The target was an Asp23/Gls24 family envelope stress response protein from Agrococcus.

Target sequence: MTIPGRVSIEPRAIRSIVEAATAETFRTPAKGVRAKVHDDHGRLELEIATPYGGAEPLLGAAARGRDAVSARASELTGARFDRVRLRITSLTDIDDRRRVE

Starting antibody Fv, numbered sequentially along each chain: VH: QVQLVQSGAEVKKPGSSVKVSCKASGYNLSIYRHSWVRQAPGQGLEYLGYILAILDQLNYNEKFKGRVTITADKSTSTAYMELSSLRSEDTAVYYCARMTLSSAPAHEKDVWGQGTMVTVSS VL: DVVMTQSPLSLPVTLGQPASISCRSSQSLLDSDGGNALNWFQQRPGQSPRRLIYKASNRDSGVPDRFSGSGSGTDFTLKISRVEAEDVGVYYCMQALLLPLTFGQGTKLEIK

A model of the two together, with the target as the first chain:
Amino acid sequence: MTIPGRVSIEPRAIRSIVEAATAETFRTPAKGVRAKVHDDHGRLELEIATPYGGAEPLLGAAARGRDAVSARASELTGARFDRVRLRITSLTDIDDRRRVE
Amino acid sequence: QVQLVQSGAEVKKPGSSVKVSCKASGYNLSIYRHSWVRQAPGQGLEYLGYILAILDQLNYNEKFKGRVTITADKSTSTAYMELSSLRSEDTAVYYCARMTLSSAPAHEKDVWGQGTMVTVSS
Amino acid sequence: DVVMTQSPLSLPVTLGQPASISCRSSQSLLDSDGGNALNWFQQRPGQSPRRLIYKASNRDSGVPDRFSGSGSGTDFTLKISRVEAEDVGVYYCMQALLLPLTFGQGTKLEIK
Repeated sequence: MTIPGRVSIEPRAIRSIVEAATAETFRTPAKGVRAKVHDDHGRLELEIATPYGGAEPLLGAAARGRDAVSARASELTGARFDRVRLRITSLTDIDDRRRVE
Repeated sequence: QVQLVQSGAEVKKPGSSVKVSCKASGYNLSIYRHSWVRQAPGQGLEYLGYILAILDQLNYNEKFKGRVTITADKSTSTAYMELSSLRSEDTAVYYCARMTLSSAPAHEKDVWGQGTMVTVSS
Repeated sequence: DVVMTQSPLSLPVTLGQPASISCRSSQSLLDSDGGNALNWFQQRPGQSPRRLIYKASNRDSGVPDRFSGSGSGTDFTLKISRVEAEDVGVYYCMQALLLPLTFGQGTKLEIK
């Protein structure tokens, strides 16, 4: 039983939500984030390409971030995603990753 | 740091309106649901409604239908709740809260504002 | 609306002793994913509510492990294994399955 007040959500709205959530999670401007929503025989799939601007090790942060974005998007839209693919396109601002004195 | 800071206490006359602000910092307000909950002195908690700004999705408790208006301003990261046609029984502390509304696997902590006392008296 | 009924409404407890609070809903809170949409909140005197437990049994981060939630469907329990002075306050259950969100009446926990 979903909470009343949810409406049918267009793929454009899902993409917008995923892109905003990804930008927050991966600490990068939203304009660098691309999301695609695919309907594969009634199964929704997400493809996300994003820079990474955080300080934590990449592989762990990417796995946790992918799961967090998927969970956020599902909670907001009511959609269930059978597969979420994430690709890190770059490390933003290499100077921000240097050792702090 | 994630926090919600509300506007200050208000004293209002019956029949007037009050608008309480709730400023979010440390996160993107538009991709979380923000609920409004009130608590009359010595009483329990009562849900008023929520907004999800990115979808312009609103819900209002039917008990307050027509008197509660919830809005958000993404540019200032601020949510608002307006209660009109005030009565003495509307005297309460009004809270905004970032709350998860379903059993979906979002494990984020709730965040609550400090509360805003609204006193309705003649 | 889903009616949430707490008992007891007043709970005096001796420091170091266990406490147990019951919450019953007028209809099942079991969601389609097999989880129960039941949360527990603590409100200390003069403070905003704070979530302790979500989905009936999951502690929020930073919540001491002396707090535990259990139950399913319509009957839920919050337990404190050993009450400490800082646990004084009012405890609320809330259902998050259906709108409007509804709270129990609250249980005031006091130290004897």

All structures and binding outcomes here were predicted by computation, and none was measured.

## Trial 1: light L97V

Light L97V shortened a CDR-L3 leucine that only grazed target M1 and T2. Predicted binding was essentially unchanged, and the starting design remained the parent. Valine brushed the same two residues, so the larger side chain had probably contributed little.

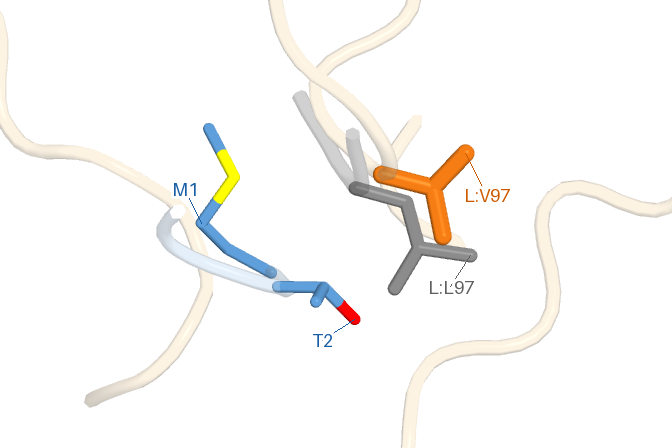
Light L97V beside target M1 and T2, with the old side chain in gray, the new one in orange and target residues in blue. Dashes in these pictures mark polar contacts in a single prediction; the text counts only contacts that most of the models share.

## Trial 2: heavy A104I

In CDR-H3, heavy A104I enlarged an alanine that rested against target E75. The variant was predicted to bind worse and was dropped. It could not be placed reliably on the target, leaving no trustworthy contacts to explain the loss. The branched side chain may have fitted poorly in the loop as it then stood.

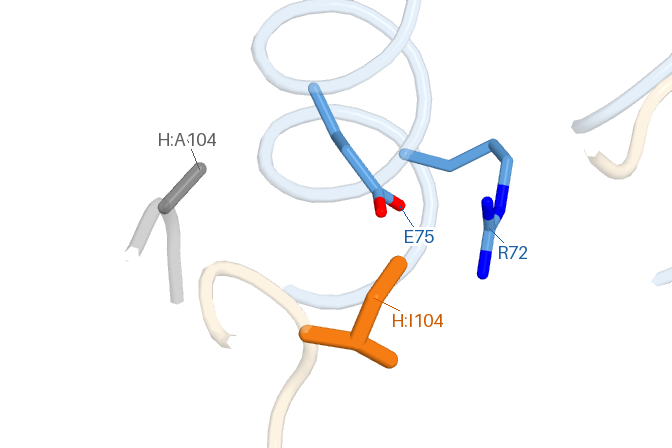
Heavy A104I near target R72 and E75, with the variant laid onto the parent's pose.

## Trial 3: light L97F

Light L97F put an aromatic ring in place of the leucine at the edge of target M1 and T2. It came out level with the parent in the prediction and was not kept. Phenylalanine made a backbone hydrogen bond with target T2, to no evident benefit. With valine, leucine and phenylalanine faring alike, hydrophobic size seemed unimportant here.

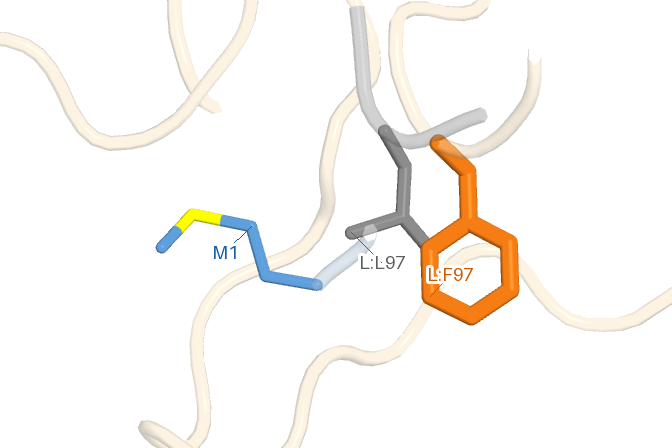
Light L97F shown with target M1.

## Trial 4: heavy P105L

Heavy P105L replaced a CDR-H3 proline that lay against target A71. This design was predicted to bind more tightly and became the parent.

Leucine covered target R72 and E75 as well as A71. Elsewhere, heavy I31, I54 and L101 gained contact with target R72, S16 and M1, respectively. Heavy R33 lost its hydrogen bond to the target L76 backbone, and heavy A104 left target E75. Leucine probably helped by reaching along the helix to the nonpolar stems of its charged side chains, although removing proline may also have relaxed the loop.

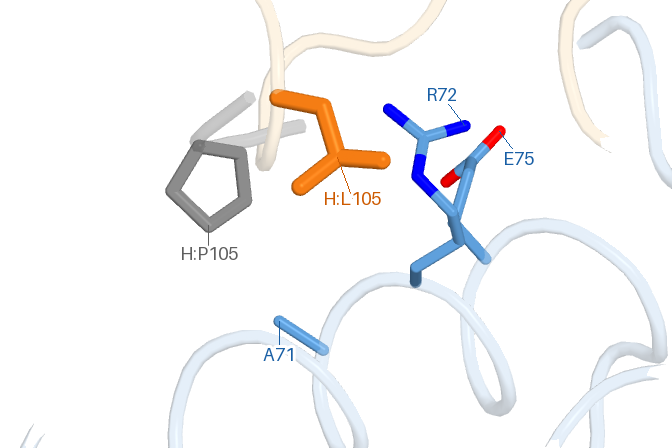
Heavy P105L with target A71, R72 and E75, the old binder laid onto the new pose.

## Trial 5: heavy Y32R/A104I

Heavy Y32R/A104I altered two loops. In CDR-H1, heavy Y32 had hydrogen-bonded to target E24 and leaned on both it and target R72, while heavy A104 no longer had a stable partner. The pair came out ahead in the prediction, and both replacements were carried forward.

Heavy R32 formed a salt bridge with target E24 and lay against target R72 despite their like charges. Heavy I104 spread over target A71, S74 and E75. Heavy T100 also met target E75, while heavy I31 lost its packing and backbone hydrogen bond with target R72. Either the charge pair or the added packing could have helped. Since heavy A104I had fallen behind alone, its fit apparently depended on heavy L105, R32 or both.

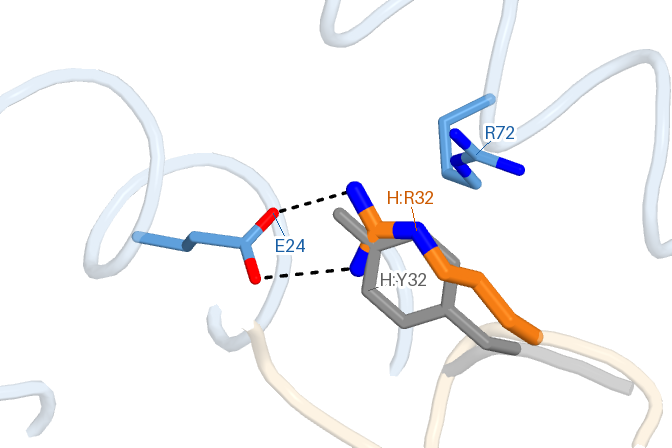
Heavy Y32R beside target E24 and R72.

## Trial 6: heavy Q57I/light D31F

Heavy Q57I/light D31F made two polar positions hydrophobic. The CDR-H2 glutamine had skimmed target I3, and the CDR-L1 aspartate had sat against target M1. Predicted binding was much weaker, so the parent stood. The binder adopted a different pose, with heavy I57 just reaching target T25 and light F31 just reaching target E101. One or both replacements may have disfavored the earlier arrangement.

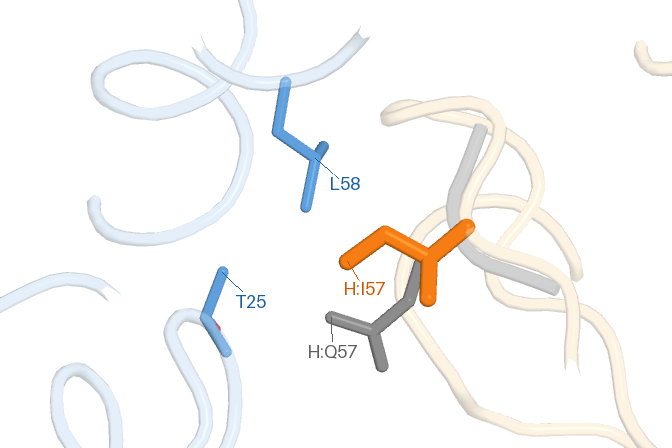
Heavy Q57I with target T25 and L58, the old binder laid onto the new pose.

## Trial 7: light L98Q

Light L98Q exchanged a CDR-L3 leucine, in faint contact with target T2, for a polar amide. The variant was predicted to bind about as well as the parent, which was retained. Glutamine found no lasting partner, suggesting that the leucine's marginal contact had been dispensable.

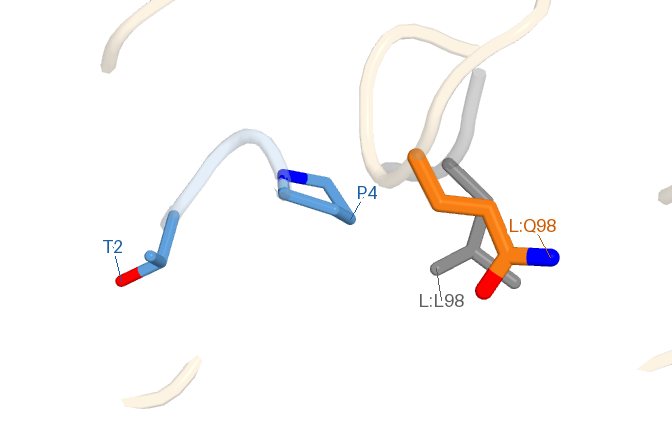
Light L98Q shown with target T2 and P4.

## Trial 8: heavy Y27N/R33Y

Both replacements in heavy Y27N/R33Y lay in CDR-H1. Heavy Y27 had scarcely reached target E24, whereas heavy R33 held a salt bridge with target E75. The prediction showed no real change, and the pair was set aside.

Heavy N27 settled against target E24 and heavy Y33 against target L76. Heavy L101 and S102 gained backbone hydrogen bonds with target E75 as heavy T100 withdrew from it, and heavy I31 met target R72 again. These contacts may have offset the lost salt bridge, or the two replacements may have pulled in opposite directions.

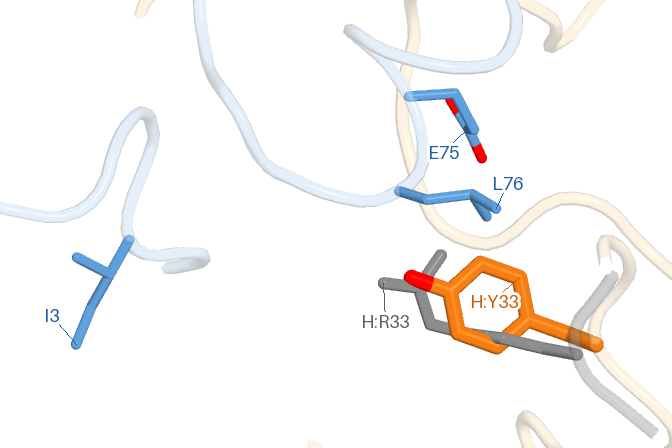
Heavy R33Y among target I3, E75 and L76.

## Trial 9: heavy L105A/light A96L

Heavy L105A/light A96L trimmed the leucine spanning target A71, R72 and E75 and enlarged a CDR-L3 alanine that brushed target M1. The variant came out behind in the prediction and was discarded.

Heavy A105 reached only target E75, and light L96 made no consistent contact. Target R72 now lay against heavy I31 instead of heavy R32. Reduced coverage of the helix was a plausible cause, though this trial could not separate the replacements.

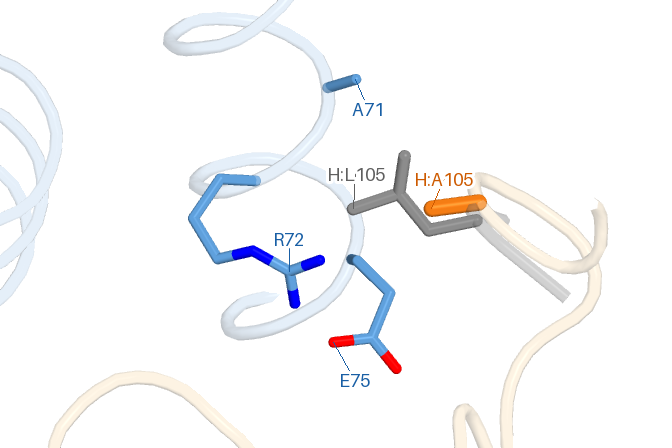
Heavy L105A beside target A71, R72 and E75.

## Trial 10: light D31R

Light D31R reversed the charge of the residue resting on target M1. The design was predicted to bind far more weakly and was not kept. Arginine hardly touched that methionine, and heavy T100 and I104 both lost contact with target E75. A short acidic side chain may suit the target's positively charged amino terminus, where a long basic one could be repelled. That would also fit trial 6, which removed the same aspartate.

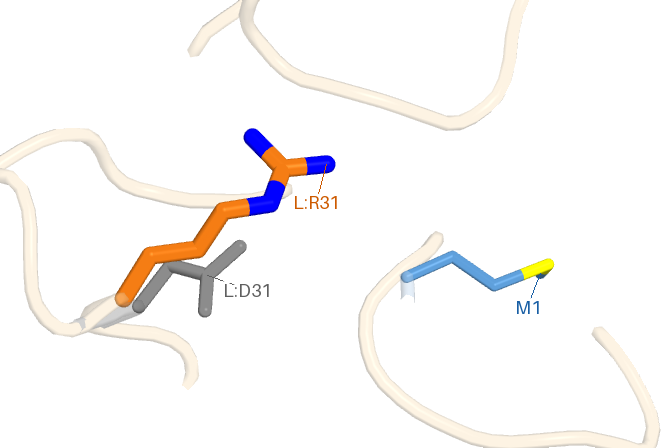
Light D31R next to target M1.

## Trial 11: heavy L105A

Heavy L105A, now alone, cut back the side chain lying across target A71, R72 and E75. Weaker binding was predicted, so leucine stayed. Alanine again retained only target E75, and heavy T100 slipped off that residue. The truncation was thus enough to account for trial 9. Because alanine also lacks proline's ring, the gain in trial 4 probably owed much to leucine's reach.

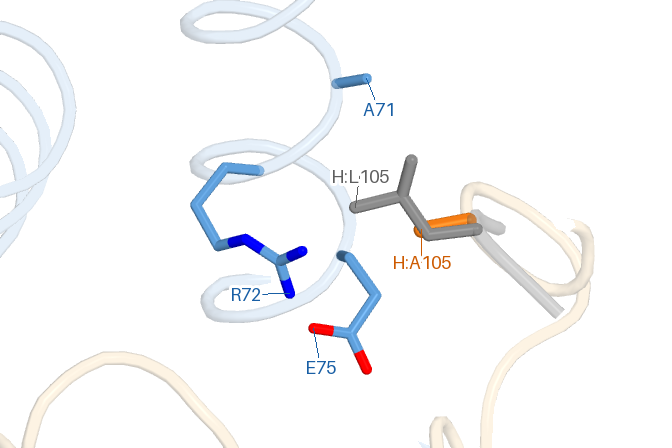
Heavy L105A shown with target A71, R72 and E75.

## Trial 12: heavy L101T/S102L

Heavy L101T/S102L swapped the polarity of two CDR-H3 neighbors. The leucine had grazed target M1 and E75, and the serine had hydrogen-bonded to target E75. The pair finished far behind the parent in the prediction and was dropped.

Heavy T101 had no stable contact, and heavy L102 pressed against target E75. That glutamate gained a backbone hydrogen bond with heavy I104 but lost touch with heavy T100. Replacing a hydroxyl with hydrocarbon beside a carboxylate was plausibly costly, although the threonine may have contributed too.

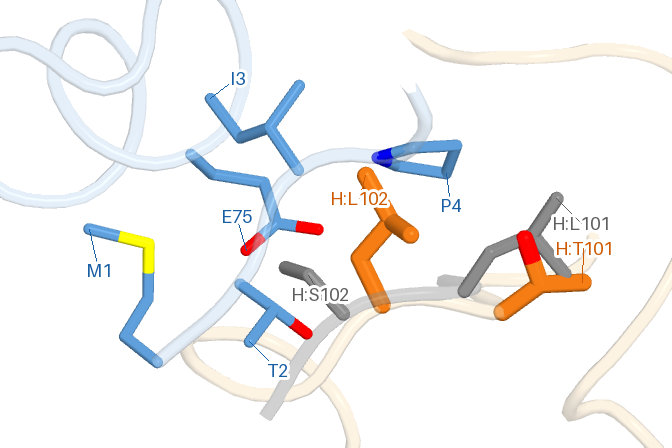
Heavy L101T/S102L with target M1, T2, I3, P4 and E75.

## Trial 13: heavy R33Y

Heavy R33Y, on its own, replaced the arginine that formed a salt bridge with target E75. The variant was predicted to bind better and took over as the parent.

Tyrosine nestled against target I3 and L76 and hydrogen-bonded to target R6, while heavy T100 came away from target E75. A ring tipped with a hydroxyl probably suited this hydrophobic patch and its neighboring arginine better than a positive charge did. The result also suggested that heavy Y27N had cancelled the benefit in trial 8.

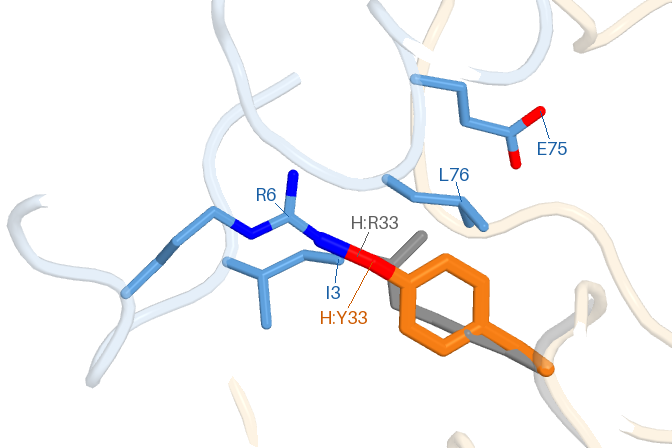
Heavy R33Y among target I3, R6, E75 and L76.

## Trial 14: heavy L55M/S102Y

Heavy L55M/S102Y changed a CDR-H2 leucine seated on target I17 and the serine that now lightly touched target M1 and E75. Predicted binding was much worse, and neither replacement was retained.

Methionine kept the contact with target I17, but tyrosine found no steady partner. Target M1 lost both its contact with heavy L101 and the hydrogen bond between its backbone and light D31, and heavy I104 left target A71. The bulky tyrosine may have disturbed CDR-H3, though an effect of methionine could not be excluded.

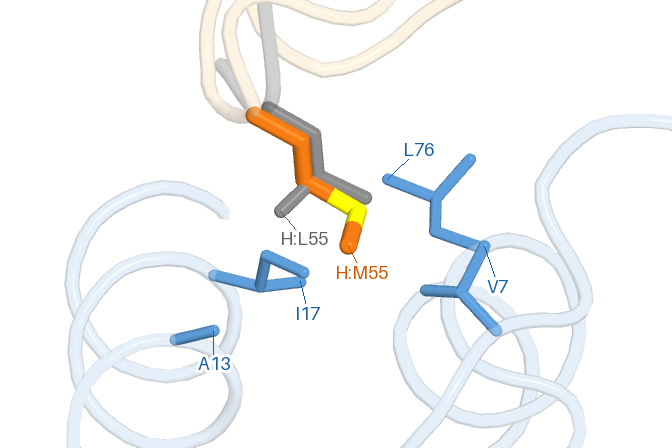
Heavy L55M with target V7, A13, I17 and L76.

## Trial 15: heavy N28S

Heavy N28S shortened a CDR-H1 residue joined to target E24 by a backbone hydrogen bond. It was predicted to bind more weakly, leaving the parent in place. Serine preserved the bond and added packing against the same glutamate. Heavy Q57 and light L98 picked up target P4 and T2, respectively, while heavy L101 lost target M1. These contacts did not clearly explain the decline.

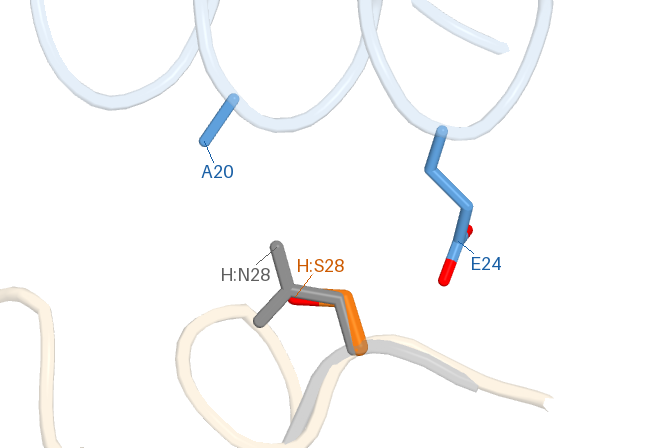
Heavy N28S near target A20 and E24.

## Trial 16: heavy I31Y/L105F

Heavy I31Y/L105F introduced two aromatic rings. The isoleucine had rested on target A20 and A21, and the leucine on target A71, R72 and E75. This variant came out far behind in the prediction and was discarded. No dependable bound arrangement emerged, so its contacts could not be read. Either ring may have been too large to sit against its helix.

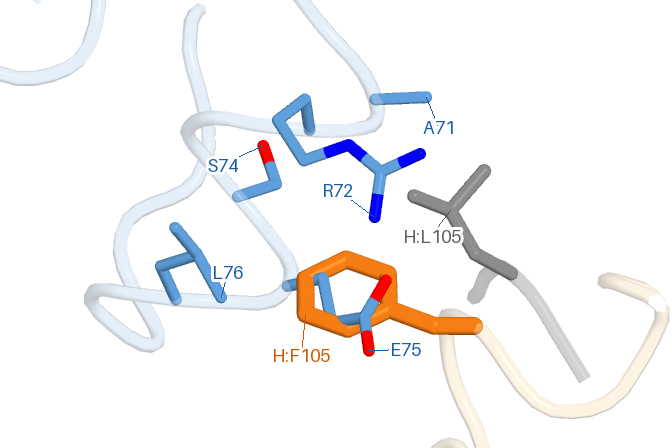
Heavy L105F with target A71, R72, S74, E75 and L76, the variant laid onto the parent's pose.

## Final design

The best design was that of trial 13, carrying heavy Y32R/R33Y/A104I/P105L and an unchanged light chain. It was predicted to bind far more tightly than the start, with a confidently modelled interface.

Final sequence: VH: QVQLVQSGAEVKKPGSSVKVSCKASGYNLSIRYHSWVRQAPGQGLEYLGYILAILDQLNYNEKFKGRVTITADKSTSTAYMELSSLRSEDTAVYYCARMTLSSILAHEKDVWGQGTMVTVSS VL: DVVMTQSPLSLPVTLGQPASISCRSSQSLLDSDGGNALNWFQQRPGQSPRRLIYKASNRDSGVPDRFSGSGSGTDFTLKISRVEAEDVGVYYCMQALLLPLTFGQGTKLEIK

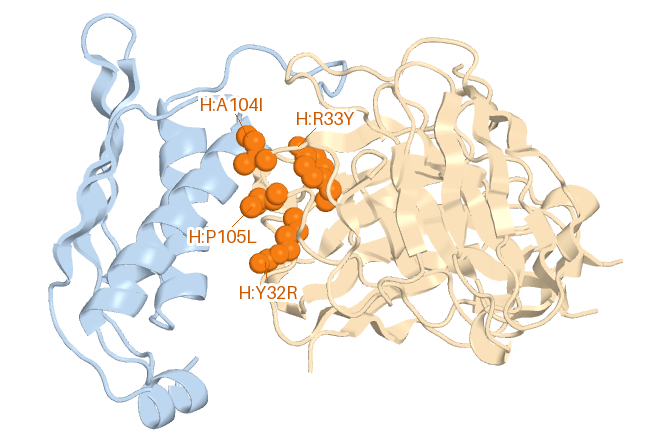
The whole final complex, with the target in pale blue, the binder in pale orange and side chains differing from the start as orange spheres.

The predictions favored branched aliphatic side chains along the target helix at A71 to E75. The clearest case was leucine at heavy 105, with isoleucine at heavy 104 accepted alongside heavy L105 and R32. At heavy 33 they preferred tyrosine, which engaged target I3, R6 and L76 together. Heavy R32 and E108 supplied opposite charges to target E24 and R72, and hydrophobic heavy I31, L52, I54 and L55 covered target S16, I17, A20, A21 and L76, though none of these binder positions was tested alone.

The predictions also favored keeping light D31 beside target M1 and heavy N28 beside target E24, whereas the replacements at light 97 and 98 made little difference. They argued against alanine or proline at heavy 105, serine at heavy 28 and arginine at light 31. Less certainly, since the evidence came from paired replacements, they favored a small polar residue at heavy 102 and disfavored aromatic rings at heavy 31 and 105 together.